Mutating a minibinder against a tRNA synthetase domain

The starting design is an 83-residue minibinder that rests two of its helices against the anticodon-binding domain of a class I aminoacyl-tRNA synthetase from an unclassified Chloroflexota bacterium. All structures and binding outcomes here are model predictions, not experimental measurements.

Target sequence: MVAKGLDAKQSADVARKSYEILAALPELTHAAAEPPMRAYVESSGLSPNQVFGIVRVAVTGQKVSPPLFESMEIIGKEKVLRRLEKAAQMLEKM

Starting binder: SENFEFTEKEIEIAIKRGKKLAKKYGVDFEEIVKQFKEEPPSPEFGLGIFLEILNSDDEELYDDNFRLQYLWFKKRKEERKKQ

The binder's third helix lays F45 and I53 against a target loop running from G61 to P67. Its fourth helix supplies most of the other contacts: L61 and N65 meet target T60, L68 and L71 lie against the helix bearing target I74, and Q69 and W72 touch the loop's prolines. Binder E60 and D64 form salt bridges with a basic patch of target K79, R82 and R83, while binder K75 pairs with target E70.

Mutations always name binder residues. Each step is made on the template, the best design so far, and compared with it.

1. Should the I49L+E52F+R67K variant bind worse than the template? Yes, it is predicted to be worse. Originally, I49 and E52 only graze the target loop, and R67 hydrogen-bonds to the backbone of target I74. The variant has no reliable pose, so the cause cannot be traced.

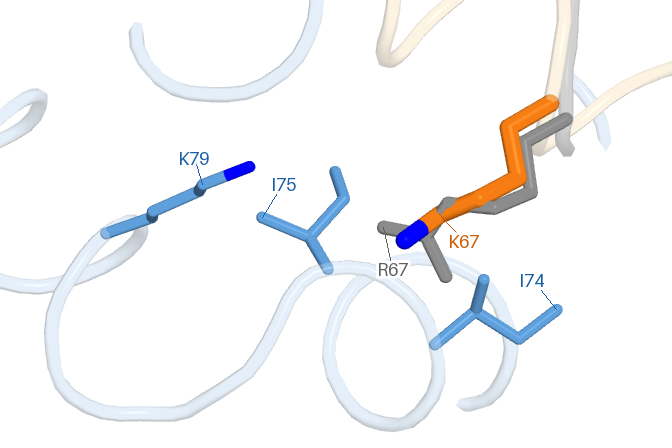
R67K near target I74, I75 and K79, with the old side chain in gray, the new one in orange and target residues in blue. Each close-up shows one of several predicted models, with close polar atoms joined by dashes; the description keeps to bonds found in a majority of the models.

2. Does L71F favour binding or disfavour it? Neither, the prediction suggests. Phenylalanine rests against target I74 just as leucine does, so the larger hydrophobic side chain seems to add little, and the template stays.

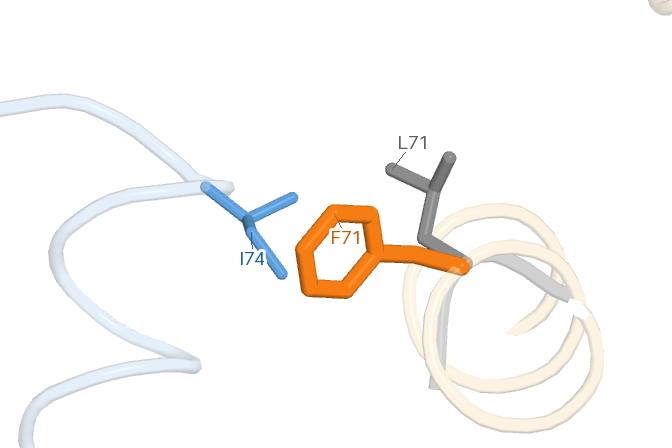
L71F beside target I74.

3. What is the expected outcome of K75D? Much improved binding, and this becomes the template. The salt bridge to target E70 disappears, and aspartate makes no lasting contact of its own. Elsewhere, some contacts lapse while binder D64 gains target I75 and binder R67 settles against target I74. The lysine may have held the helix in a less favourable position, but the contacts do not clearly explain so large a gain.

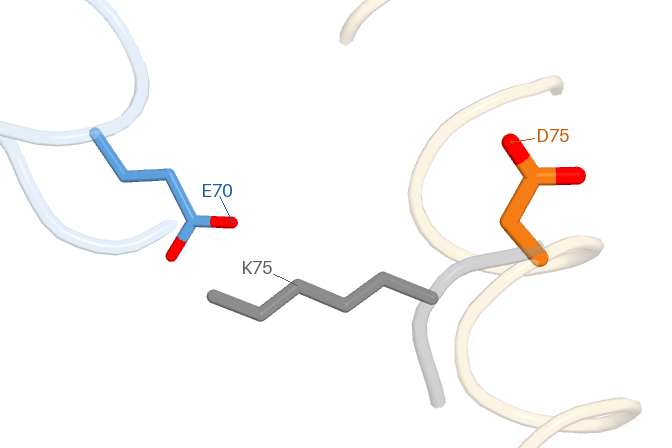
K75D and target E70.

4. After P40Y+E52S, how well does the binder bind? Better than before, by prediction, so both mutations are carried forward. Neither old residue holds a steady contact. Now S52 hydrogen-bonds to target Q62, Y40 brushes target V64, and binder I49 also closes onto that valine. A small polar side chain may fit well beside the glutamine, though the credit cannot be divided.

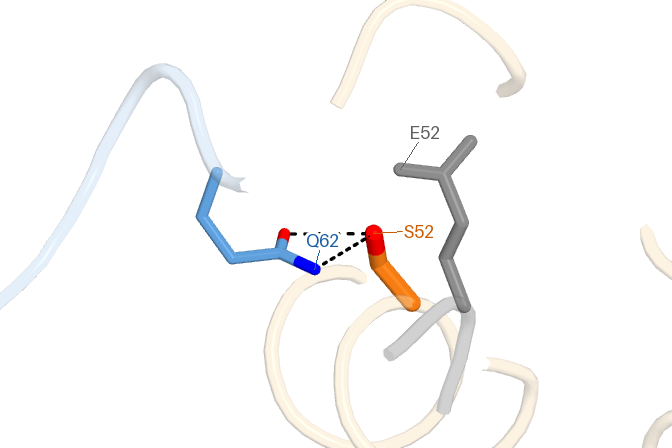
E52S beside target Q62, with the old binder laid onto the new pose.

5. Should S52N+R67Y+W72V weaken binding? Yes, it is predicted to weaken it greatly, and no dependable pose emerges. In the template, S52 bonds to target Q62 and W72 covers target P66 and P67. Aromatic rings stack well on prolines, and a small valine probably cannot replace that surface, although all three mutations are suspects.

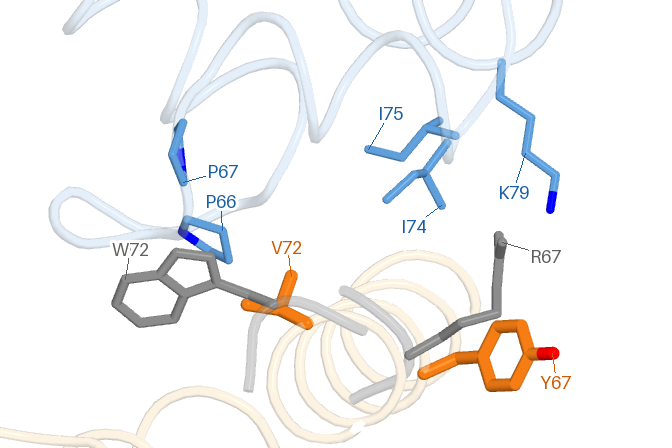
W72V and R67Y with target P66, P67, I74, I75 and K79.

6. Is S52R+R67K+L71P favourable or unfavourable? Strongly unfavourable in the model, which cannot place the variant with confidence. A long arginine replaces the serine that bonds to target Q62, and proline replaces the leucine against target I74. Proline lacks the backbone hydrogen a helix needs, so it may also distort the binder's fourth helix.

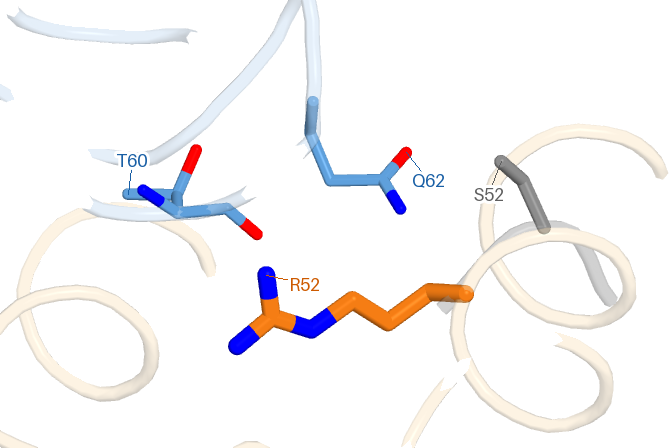
S52R near target T60 and Q62, with the variant laid onto the earlier design's pose.

7. What should we expect from I53V+L71F+W72Y? Greatly diminished binding is predicted. V53 still touches target Q62, and Y72 keeps both target prolines while reaching target E70, but F71 loses hold of target I74. Since L71F was neutral on an earlier template, the smaller side chains at 53 and 72, or the combination, may be responsible.

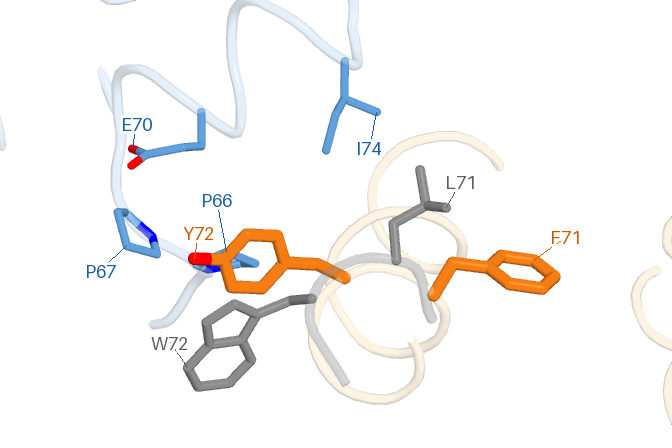
W72Y and L71F with target P66, P67, E70 and I74.

8. How well does the binder do with I53Y+N65L? Far less well, according to the prediction, and its pose becomes uncertain. Leucine's side chain cannot make the hydrogen bond that N65 offers the backbone of target T60. Tyrosine may also be too bulky where I53 meets target Q62.

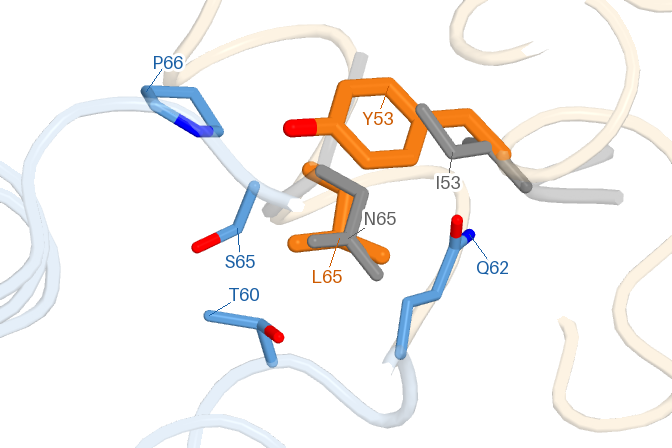
I53Y and N65L with target T60, Q62, S65 and P66.

9. Should S56Q+L61M+N65T bind worse than the template? No, it is expected to bind better, and all three mutations are kept. Where serine has no steady contact, Q56 reaches from a binder loop to hydrogen-bond with the backbone of target T60 and lie against target G61. M61 preserves leucine's contacts with target T60 and R83, and T65 retains the bond to that threonine's backbone. Glutamine's extra reach is a plausible contributor, though it is not tested alone.

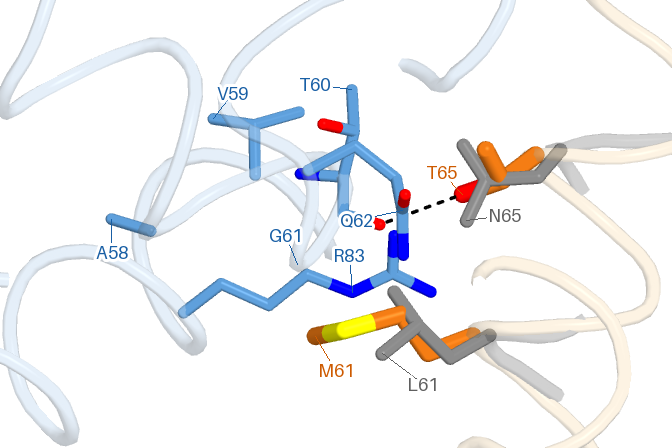
L61M and N65T with target A58 through Q62 and R83.

10. Does Q56S+M61D+Q69Y help or hinder binding? It is predicted to hinder it severely, leaving no trustworthy pose. The mutations shorten the glutamine that reaches target T60, put a charge where methionine lies against target T60 and R83, and enlarge the residue beside target P66. Burying an aspartate could be costly even near an arginine.

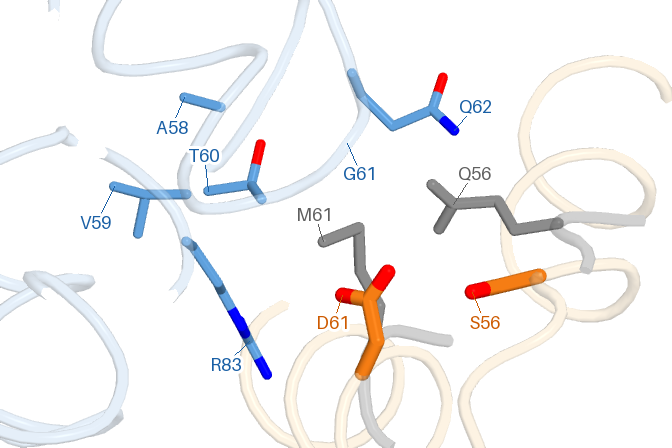
M61D and Q56S with target A58 through Q62 and R83.

11. What is the likely outcome of T65N+L68I? Probably unchanged binding in the model, so neither is adopted here. Asparagine bonds to the backbone of target T60 as threonine does, and isoleucine touches the same target P66, S71, I74 and I75 as leucine. Each swap seems to preserve the chemistry its site needs.

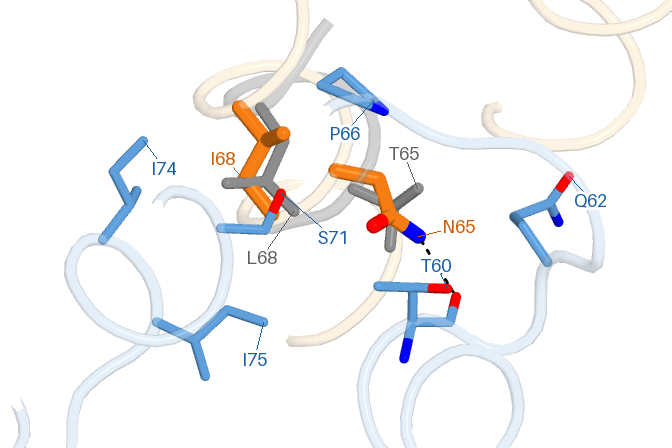
L68I and T65N with target T60, Q62, P66, S71, I74 and I75.

12. After F45E+D57L+T65N, how well does the binder bind? About as well as before, by prediction, and the template stands. Position 45 loses its contact with target V64, position 57 stays clear of the target, and N65 maintains the backbone bond to target T60. F45 may be dispensable because binder I49 also covers the valine.

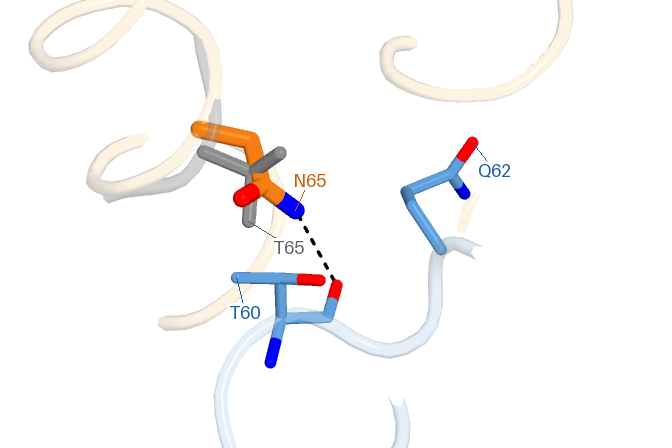
T65N beside target T60 and Q62.

13. Should E2L+L68I+Q69H leave the binder worse off? No, predicted binding improves, making this the template. L2 lies against target K63, where glutamate has no steady contact; leucine can suit the hydrocarbon stem of a lysine. H69 adds target S65 to the existing contact with target P66, I68 keeps leucine's partners, and binder Q56 gains a hydrogen bond to target Q62. Because L68I was part of a neutral pair in step 11, positions 2 and 69 are the likelier contributors.

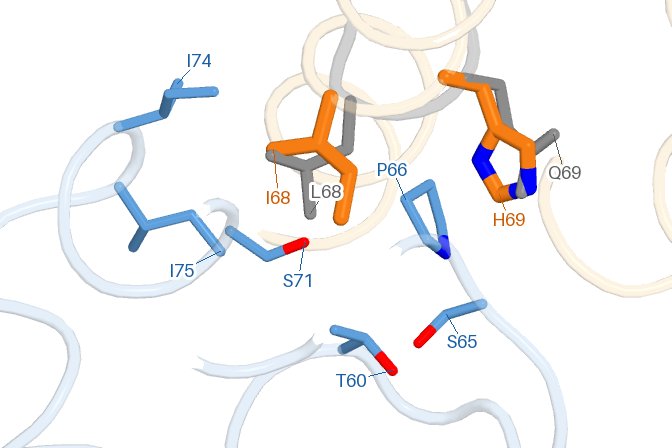
L68I and Q69H with target T60, S65, P66, S71, I74 and I75.

14. Does F45W+H69L+W72F favour binding or disfavour it? The model strongly disfavours it. W45 only skims target V64, L69 gives up target S65, and binder Q56 loses its backbone bond to target T60. F72 still touches both target prolines, but its smaller ring may cover them less fully than tryptophan.

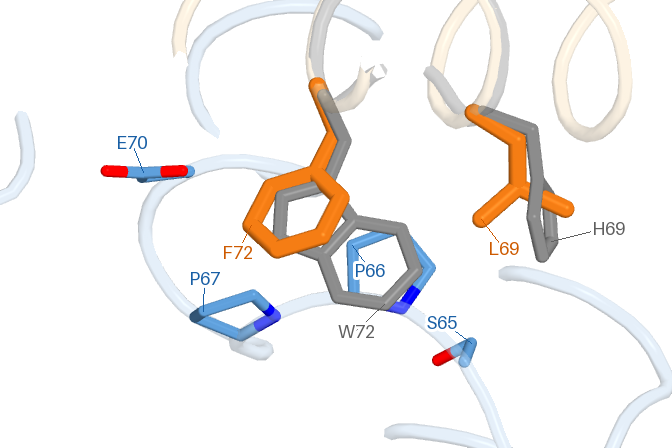
W72F and H69L with target S65, P66, P67 and E70.

15. What outcome is expected for I49N+S52N+I53Q? Sharply diminished binding. N49 trades hydrophobic contact with target V64 for a hydrogen bond to its backbone, N52 loses serine's bond to target Q62, and Q53 stays against that glutamine. Binder Q56 and T65 each lose a hydrogen bond too. Three amides on this helix face seem to unsettle the fit along the target loop.

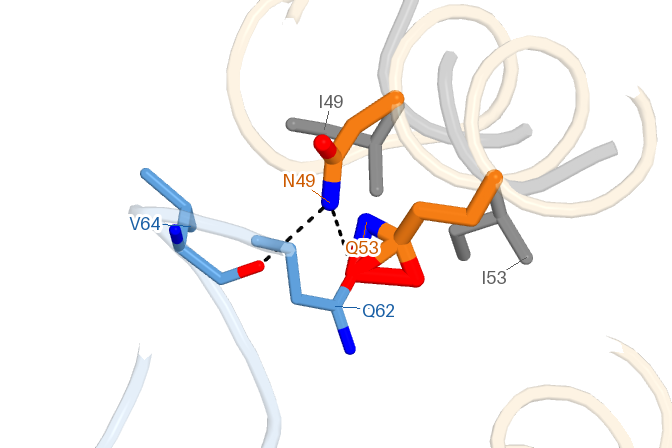
I53Q and I49N with target Q62 and V64.

16. How does the binder fare after Q56F+R67N? Less well than the template, the prediction says. F56 rests on target G61 and Q62, but its ring cannot make glutamine's two hydrogen bonds, a likely cost. N67 only grazes target I74. It removes a positive charge near target K79, yet any relief is not enough to offset the losses.

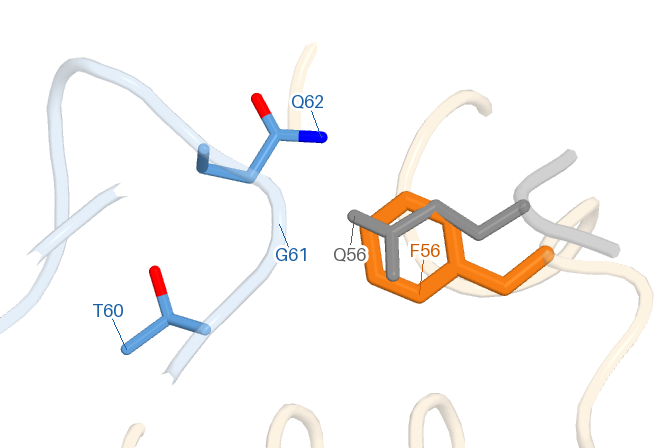
Q56F with target T60, G61 and Q62.

17. Should D64I+R67L+W72M bind worse than the template? Yes, far worse in the prediction, with no convincing pose. Isoleucine cannot form the salt bridges that D64 makes with target K79 and R83, and methionine offers no ring to target P66 and P67. Either loss could matter, as could the leucine at 67.

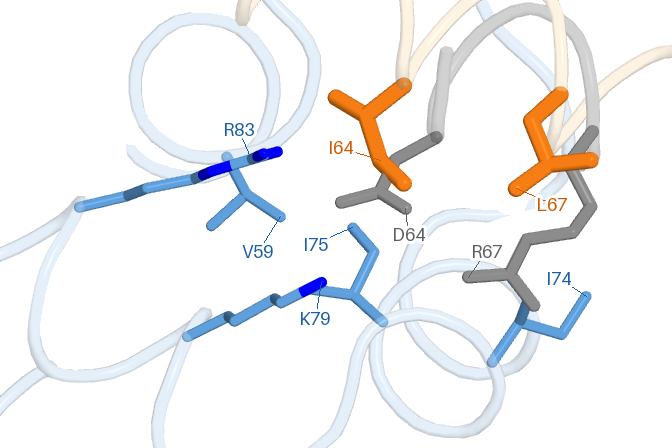
D64I and R67L with target V59, I74, I75, K79 and R83.

18. Is E60D a help or a hindrance? Neither, it seems from the model, so glutamate stays. Aspartate keeps the salt bridges to target R82 and R83 and adds one to target K79, along with a backbone hydrogen bond involving that same R83. The added contacts bring no clear gain, suggesting that either acid suits this patch.

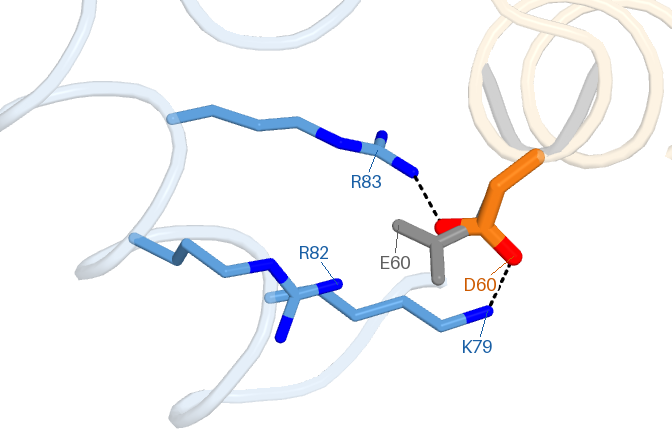
E60D with target K79, R82 and R83.

19. What can be expected of L2N+D64Q+L71V? A large drop in predicted binding. N2 lets go of target K63, while V71 still touches target I74. Neutral Q64 loses both salt bridges and only brushes the target. Together with step 17, this points to a need for negative charge at 64, though neither step isolates it.

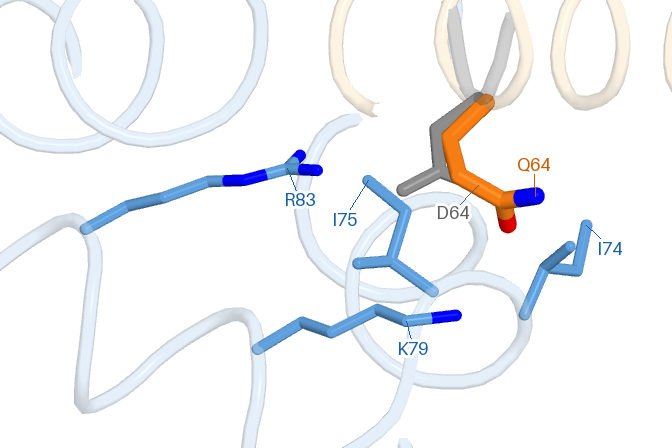
D64Q with target I74, I75, K79 and R83.

The best design is the template from step 13, carrying E2L+P40Y+E52S+S56Q+L61M+N65T+L68I+Q69H+K75D. It has a confidently modelled interface and is predicted to bind far better than the start.

Final binder: SLNFEFTEKEIEIAIKRGKKLAKKYGVDFEEIVKQFKEEYPSPEFGLGIFLSILNQDDEEMYDDTFRIHYLWFKDRKEERKKQ

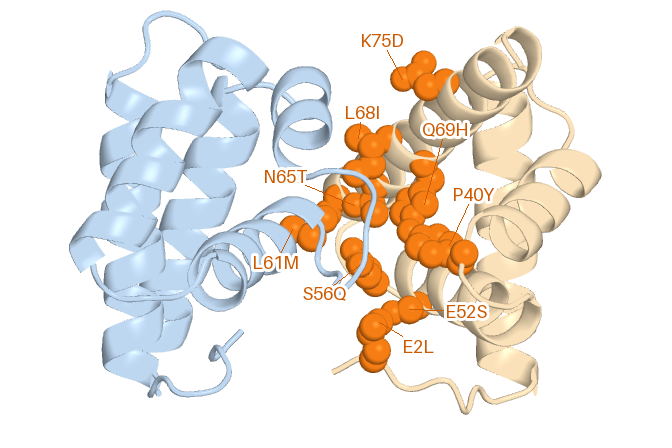
The whole final complex, with the target in pale blue, the binder in pale orange and the side chains that differ from the start as orange spheres.

What does this target want from a binder? The predictions favour acids at binder positions 60 and 64, facing target K79, R82 and R83. They favour hydrogen-bonding side chains along target T60 to Q62: serine at 52, glutamine at 56, and threonine or asparagine at 65. Around these, they favour hydrophobic residues at 49, 53 and 61, leucine or isoleucine at 68 and leucine at 71 against the target helix, and tryptophan at 72 over the prolines. Leucine at 2, tyrosine at 40 and histidine at 69 accompany gains, while F45 appears replaceable.

The clearest single preference is aspartate over lysine at 75, despite the lost salt bridge. The predictions also argue against neutralising D64, shrinking W72, enlarging S52, replacing I53 or R67, and putting proline in the fourth helix. These warnings come from combined mutations, so each is an inference about its position.